Biochemist: The target is a bacterial toxin of the BrnT family, and the binder is a nanobody.
Target sequence: MIFDWDDLKAESNKSKHGVSFSEAATSFSDPNAIEFLDGKNSDKEDRWILVGLSSKLQLLLIVFVEREEKVIRIVSARKAVKDEINQYFSRIKK
Starting nanobody: DVQLVESGGGLVQPGGSLRLSCAASGDTISRYRMGWYRQAPGKQRELVATINPFGNTNYADSVKGRFTISRDNAKNTVYLQMNSLRPEDTAVYYCNAELVLSIFISAEYWGQGTLVTVSS

Here is the predicted structure of the unmutated complex.
């Protein structure tokens, strides 16, 4: 899996949300990650959401676009909020 | 609704190989997290392998390095290549499809299973 992003967006995201895209990329290895389309009104490119634990054990919500098989462009990343955390742990498969 | 049909199970000697197939109908599987689970007699069903819409895979420790999950979205099919089979791999293998619509809402579908017996 290869990760890609705009460096200026990565800096803005770190400033705004306190999350680096490098850390966000590690959440894609979480076997319990939840992924779904972010498409209530998707008339443009399909954006996806991943909710997963980073290598720092921080639960993140990440917006991304798939360009090619296994090429992931990260658009934004933030820490998950309470309701998202609760749903993540309730959905863990064993 | 998605319907899942497993095939490829059978009797195999220890050290042998089998390839399981899971054919899906009713919807395309490209957005689904697909998985294989197994249930041995007297045991609870356990996760074997998963593959998400982006091709990221996960394996139970007991099968890592021996089993490979793959998907072919064009054929609407998921596979489990099982190598170096052991008697403890004997179980009914079930295909699973999960479509997550939001963090709060998902739909889940199961196949009827295919039996794998590893015995001399």
């Amino acid at each position: 899996m290869i990760f890609d992003w705009d460096d200026l967006k990565a800096e803005s995201n770190k400033s705004k949300h306190g999350v680096s895209f490098s850390e966000a990329a590690t959440s894609f290895s979480d076997p319990n990650a939840i992924e779904f389309l972010d498409g209530k009104n998707s008339d443009k490119e399909d954006r996806w959401i991943l909710v997963g634990l980073s290598s720092k054990l921080q639960l993140l919500l990440i917006v991304f676009v798939e360009r090619e098989e296994k090429v992931i462009r990260i658009v934004s990343a933030r820490k998950a909020v309470k309701d998202e955390i609760n749903q993540y742990f309730s959905r863990i498969k064993k | 609704d998605v319907q899942l049909v497993e095939s490829g199970g059978g009797l195999v000697q220890p050290g042998g190989s089998l390839r399981l197939s899971c054919a899906a109908s009713g919807d395309t599987i490209s957005r689904y997290r697909m998985g294989w689970y197994r249930q041995a007699p007297g045991k609870q069903r356990e996760l074997v392998a998963t593959i998400n819409p982006f091709g990221n895979t996960n394996y139970a420790d007991s099968v890592k390095g021996r089993f490979t999950i793959s998907r072919d979205n064009a054929k609407n099919t998921v596979y489990l290549q099982m190598n170096s089979l052991r008697p403890e791999d004997t179980a009914v293998y079930y295909c699973n499809a999960e479509l997550v619509l939001s963090i709060f809402i998902s739909a889940e579908y199961w196949g009827q299973g295919t039996l794998v017996t590893v015995s001399s």
Where is the site?

Structural biologist: It spans strand residues such as the target's Glu35, Phe36 and Trp48, the loop around Pro31, and a helix bearing Gln87 and Arg91, with Lys93 just beyond. Numbering is sequential along each chain, not by an antibody scheme. All structures and binding effects here are computed, not measured.

Biochemist: Each step modifies the best design so far, the parent sequence. First come Glu98→Trp and Ile103→Phe in the binder's CDR3. Glu98 forms a salt bridge with the target's Lys93, and Ile103 rests against Phe36, Val51, Glu84 and Gln87. Is binding unchanged?

Structural biologist: No, predicted binding goes down. Phe103 adds the target's Leu61, but Trp98 merely leans on Arg91, and the binder's Phe104 loses its backbone hydrogen bond to Arg91. Giving up the salt bridge may outweigh the added packing.

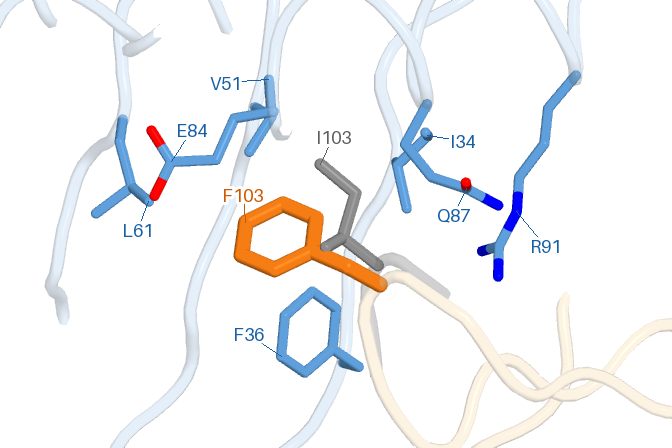
Ile103→Phe near the target's Phe36, Val51 and Leu61, with the old side chain gray, the new one orange and target residues blue. Only one of the repeated predictions is pictured each time, with dashes for its possible hydrogen bonds; the text goes by what most predictions agree on, which may be fewer bonds.

Biochemist: Next are Phe54→Ile in CDR2 and Ser106→His in CDR3. Phe54 nestles among the target's Glu35, Trp48, Phe64, Glu66 and Ile72, while Ser106 grazes Arg91. Is this an improvement?

Structural biologist: No, it is a large predicted step backward, with no reliable placement of the binder. Branched isoleucine may fit poorly where a flat ring sat, though His106 could also be responsible.

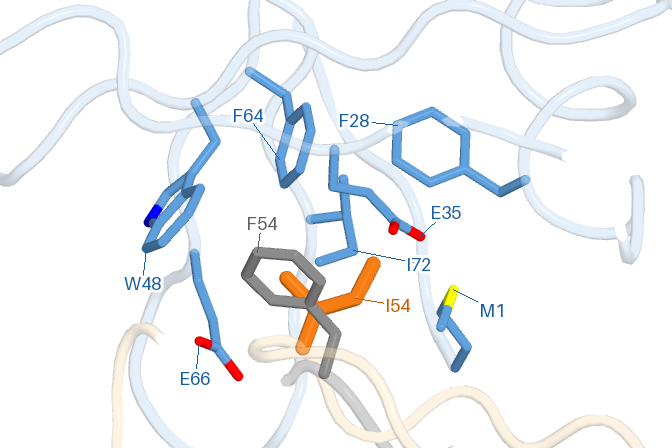
Phe54→Ile beside the target's Glu35, Trp48 and Phe64.

Biochemist: Now Phe54→Trp, in that same pocket, comes with Phe104→Val. In CDR3, Phe104 lies against the target's Gln87, and its backbone bonds to Arg91. Is this a poorer binder?

Structural biologist: Yes, far poorer in the prediction, and the binding position is again uncertain. Tryptophan might crowd the pocket, or valine might cover too little of the helix.

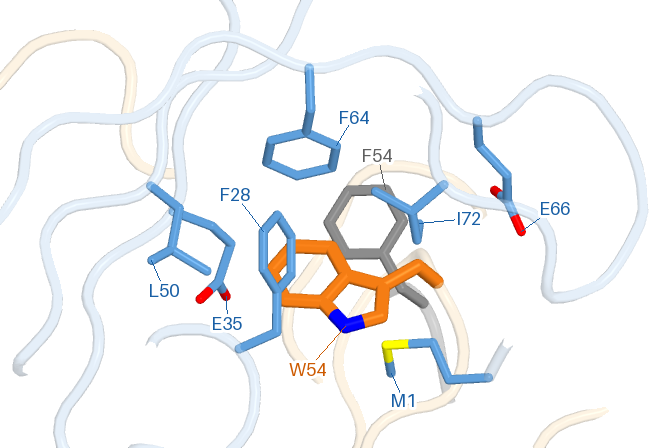
Phe54→Trp near the target's Phe28, Glu35 and Phe64.

Biochemist: What about Phe54→His with Val100→Ile? Phe54 is still in its pocket, and Val100 in CDR3 touches the target's Phe36. Does this bind more tightly?

Structural biologist: Yes, it is predicted to bind far more tightly and becomes the parent sequence. His54 keeps most of the packing and hydrogen-bonds to the target's Glu35, while Ile100 reaches Ile34 as well as Phe36. A polar ring plausibly suits a pocket that is both aromatic and acidic, but either swap could be contributing.

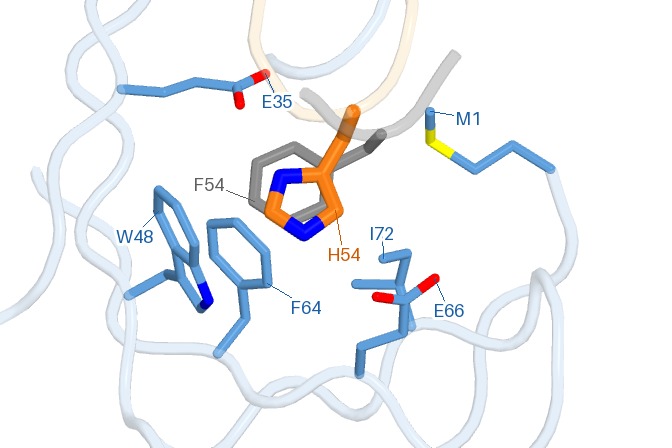
Phe54→His among the target's Glu35, Trp48, Phe64 and Glu66.

Biochemist: Then come Ser30→Arg in CDR1 and Glu98→Val. Ser30 brushes the target's Trp48, and Glu98 now pairs with both Arg91 and Lys93. Does complementarity improve?

Structural biologist: No, modelled binding worsens. Arg30 forms salt bridges with the target's Asp46 and Glu66, but Val98 makes no lasting contact. Both variants lacking Glu98 rank lower, suggesting that this basic patch needs an acidic partner.

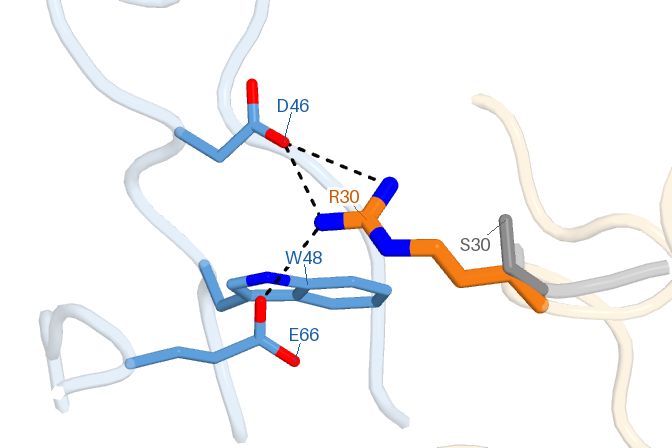
Ser30→Arg near the target's Asp46, Trp48 and Glu66.

Biochemist: Take Ile103→Val and Ser106→Asn. Ile103 contacts the target's Phe36, Val51, Glu84 and Gln87, and Ser106 now hydrogen-bonds to Arg91. Do these leave binding unchanged?

Structural biologist: No, computed binding drops sharply. The shorter Val103 loses the target's Gln87, and Asn106 only skims Arg91. Both changes probably loosen the hold on the helix.

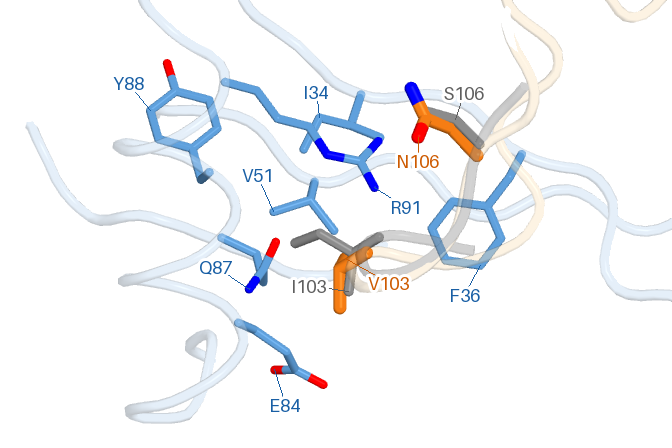
Ile103→Val and Ser106→Asn by the target's Phe36, Gln87 and Arg91.

Biochemist: Next, Arg33→Thr in CDR1 and Leu101→Glu in CDR3. Arg33 lies against the target's Lys93 despite their like charges, and Leu101 lightly touches Phe36 and Leu37. Is this variant an improvement?

Structural biologist: No, it is a major predicted setback, with no dependable pose. Removing a repulsion sounds helpful, but arginine's long side chain may supply useful packing, and glutamate may be unwelcome beside hydrophobic residues.

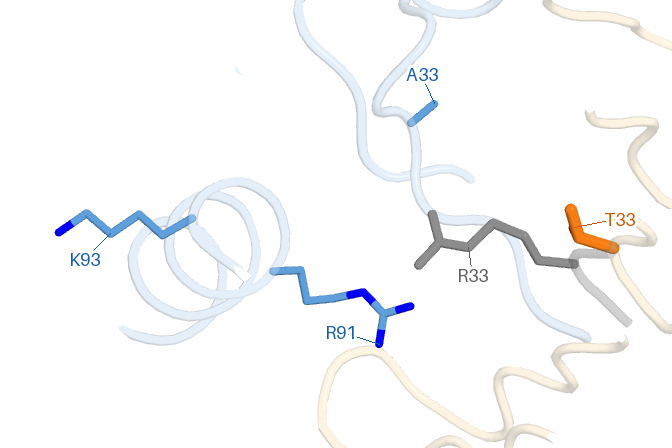
Arg33→Thr near the target's Ala33, Arg91 and Lys93.

Biochemist: Consider Ser30→Lys and Ile103→Leu. Ser30 hardly meets the target's Trp48, while Ile103 sits between Phe36 and the helix. Is this a poorer binder?

Structural biologist: No, it is predicted to be better, and both swaps carry forward. Lys30 forms a salt bridge with the target's Glu66. Leu103 trades Val51 for Asp83 and keeps Phe36, Glu84 and Gln87. The gain could come from the charge pair, here with Glu98 intact, or from leucine's different shape.

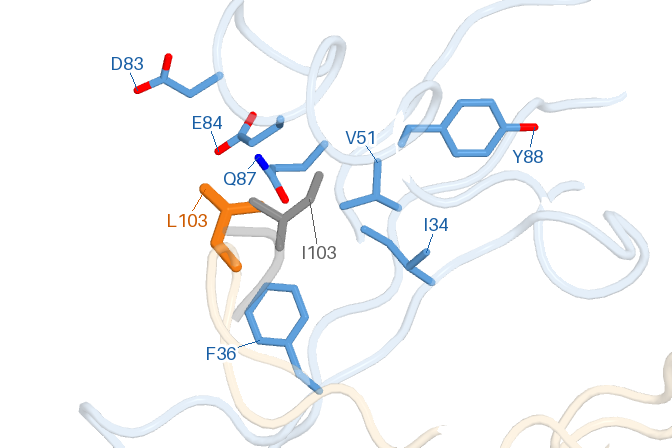
Ile103→Leu among the target's Phe36, Asp83, Glu84 and Gln87.

Biochemist: Now Leu103→Thr and Ser106→Phe. Leu103 has those contacts, and Ser106 still hydrogen-bonds to the target's Arg91. Is binding tighter?

Structural biologist: No, it is expected to be much weaker, and no convincing complex emerges. Threonine is probably too small and polar to replace leucine, and phenylalanine's side chain cannot make serine's hydrogen bond.

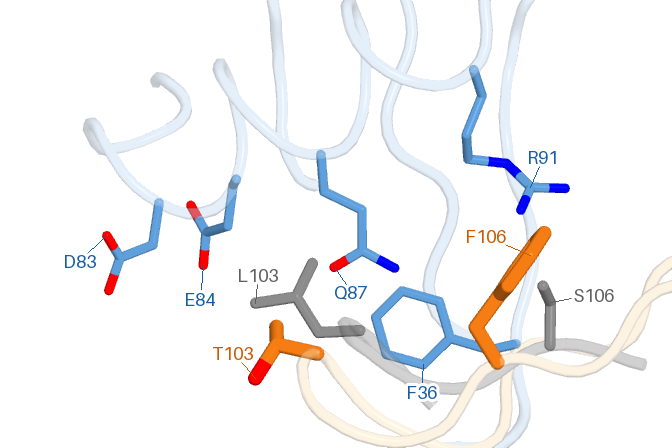
Leu103→Thr and Ser106→Phe near the target's Phe36, Gln87 and Arg91.

Biochemist: How about Arg33→Phe with Asn56→Met in CDR2? Arg33 bonds to the backbone of the target's Arg91 and touches Lys93. Asn56 bonds to Phe28's backbone and touches Ser29 and Pro31. Does the fit improve?

Structural biologist: No, predicted binding worsens greatly, and the binder shifts. Phe33 meets the target's Glu35, Met56 meets Met1, and the binder's framework residues Leu47 and Thr50 let go of Lys93. Losing the bonds to the target's backbone may unseat it.

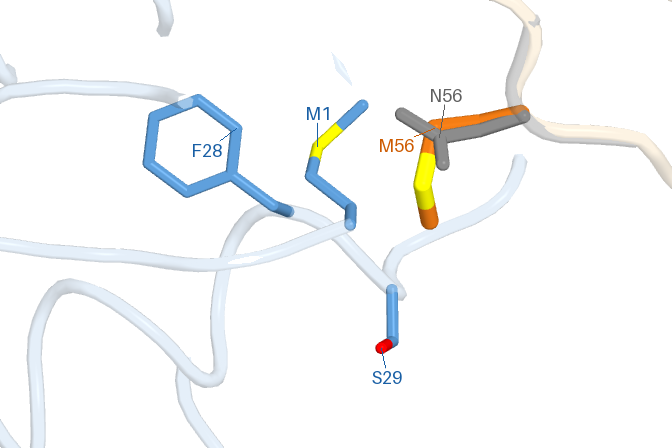
Asn56→Met near the target's Met1, Phe28 and Ser29, with the old binder overlaid on the new pose.

Biochemist: Next, His54→Asn accompanies Asn56→Met. His54 hydrogen-bonds to the target's Glu35 and currently touches Met1 and Phe28, while Asn56 holds Phe28's backbone. Does binding stay the same?

Structural biologist: No, it falls steeply in the model. Asn54 contacts only the target's Glu35, and Met56 touches Met1 and Ser29 without the backbone bond. Loss of the ring or of that bond could explain it.

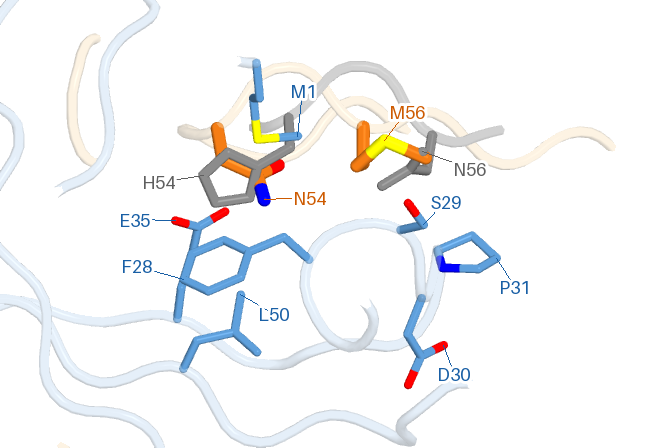
His54→Asn and Asn56→Met near the target's Met1, Phe28 and Glu35.

Biochemist: Then Asn52→Ser and Asn56→Ile, both in CDR2. These asparagines bond to the target's backbone at Asp30 and Phe28, respectively. Is that an improvement?

Structural biologist: Yes, a predicted improvement, giving a new parent sequence. Ser52 hydrogen-bonds to the target's Glu35, Ile56 packs against Phe28 and Pro31, and the binder's Pro53 regains Trp48. So Asn56's backbone bond is dispensable, perhaps when snug hydrophobic packing replaces it, though Ser52 may share the credit.

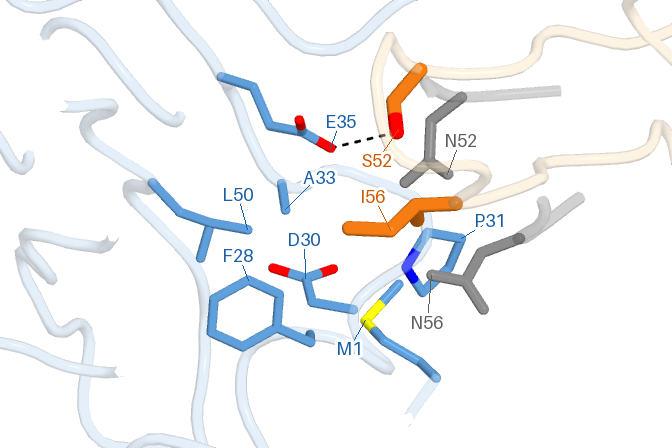
Asn52→Ser and Asn56→Ile by the target's Phe28, Pro31 and Glu35.

Biochemist: Take Leu103→Ile and Phe104→Tyr. Leu103 now touches the target's Ile34, Phe36, Val51, Glu84 and Gln87, and Phe104 covers Asp83 and Gln87. Is this a poorer binder?

Structural biologist: No, it is predicted to be about equivalent, so the parent sequence stays. Ile103 loses the target's Ile34 and a backbone bond to Gln87, while Tyr104 adds a hydrogen bond to Asp83. These may cancel, or each may matter little.

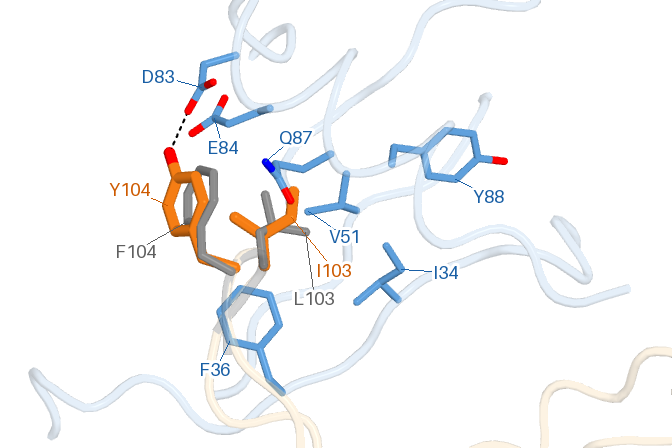
Leu103→Ile and Phe104→Tyr near the target's Phe36, Asp83 and Gln87.

Biochemist: Now His54→Asn comes with Ser102→Tyr in CDR3. His54 fills its pocket, hydrogen-bonding to the target's Glu35 and Glu66, while Ser102 grazes Phe36 and Arg91. Does this bind more tightly?

Structural biologist: No, predicted binding is far weaker. Asn54 still bonds to the target's Glu35 but loses Glu66 and Ile72, and Tyr102 makes only glancing contact with Phe36. Both Asn54 variants fare badly, suggesting that hydrogen bonding cannot substitute for the ring.

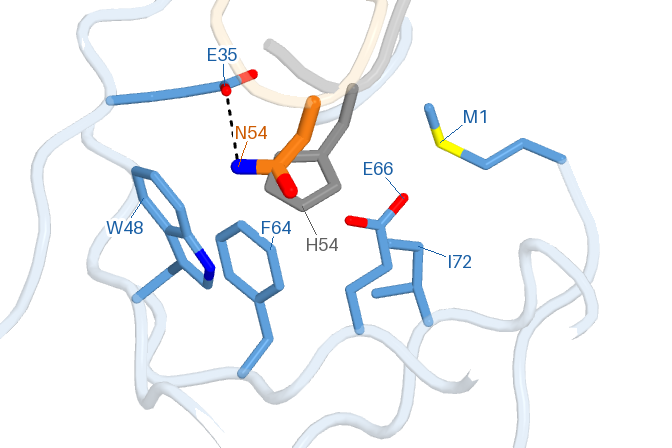
His54→Asn among the target's Glu35, Trp48, Glu66 and Ile72.

Biochemist: What of Ile56→Met and Ser106→Asp? Ile56 rests on the target's Phe28 and Pro31, and Ser106 hydrogen-bonds to Arg91. Does complementarity improve?

Structural biologist: No, computed binding is much worse. Met56 leaves the target's Pro31 and lies against Phe28, Glu35 and Leu50, while Asp106 forms a salt bridge with Arg91. Those contacts hardly explain the drop, although every Met56 variant loses Pro31 and fares badly.

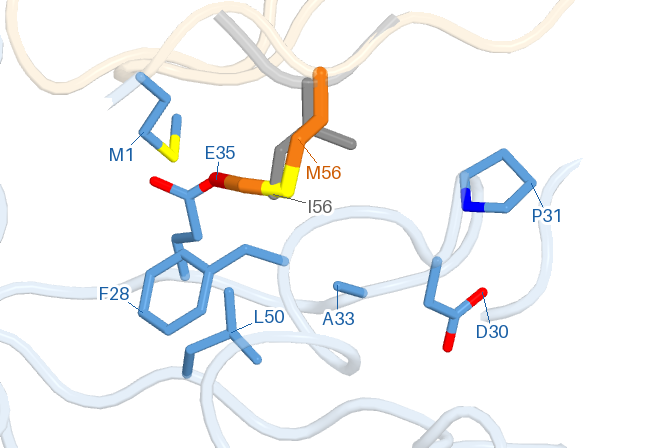
Ile56→Met near the target's Phe28, Pro31, Glu35 and Leu50.

Biochemist: Next are Ile56→Asp and Asn58→Leu in CDR2. Both old residues touch the target's Pro31, and Ile56 also touches Phe28. Is binding unchanged?

Structural biologist: No, predicted binding goes down a long way. Leu58 keeps the target's Pro31, but Asp56 gives up the packing and brings negative charge near Glu35. The binder's His54 also loses its backbone bond to Glu35. Repulsion and lost packing are the likely causes.

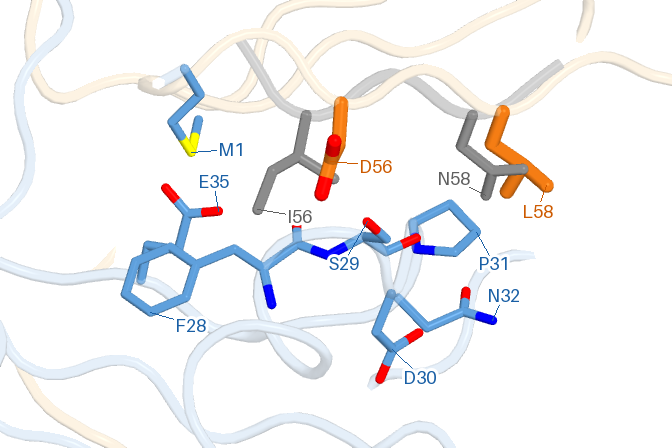
Ile56→Asp and Asn58→Leu near the target's Phe28, Pro31 and Glu35.

Biochemist: Which design comes out best overall?

Structural biologist: The one carrying Ser30→Lys, Asn52→Ser, Phe54→His, Asn56→Ile, Val100→Ile and Ile103→Leu. It is predicted to bind far better than the start, with a confidently modelled interface.
Final sequence: DVQLVESGGGLVQPGGSLRLSCAASGDTIKRYRMGWYRQAPGKQRELVATISPHGITNYADSVKGRFTISRDNAKNTVYLQMNSLRPEDTAVYYCNAELILSLFISAEYWGQGTLVTVSS

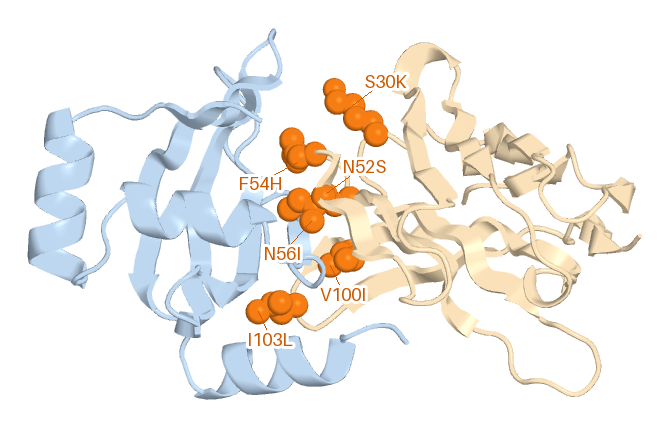
The final complex, with the target pale blue, the binder pale orange and side chains differing from the start as orange spheres.

Biochemist: So what does this target want from a binder?

Structural biologist: Swaps come in pairs, so individual preferences are inferences. In CDR2, the predictions favor a compact polar ring, His54, in the target's pocket around Glu35, Trp48 and Phe64, with Ser52 also bonding to Glu35 and a branched hydrophobe, Ile56, against Phe28 and Pro31.

In CDR3, they favor Ile100 and leucine or isoleucine at 103 against the target's Phe36, an aromatic at 104 over the helix, and Ser106 beside Arg91. The binder's acidic Glu98 and Glu108 pair with the target's Lys93, and Arg33 in CDR1 seems worth keeping despite its charge. Lys30 is less certain, since its salt bridge is not among the final contacts.

The predictions argue against removing the acid at 98, shrinking 103, replacing Ser106, putting methionine or aspartate at 56, or using asparagine, isoleucine or tryptophan at 54. An added salt bridge alone does not guarantee better predicted binding.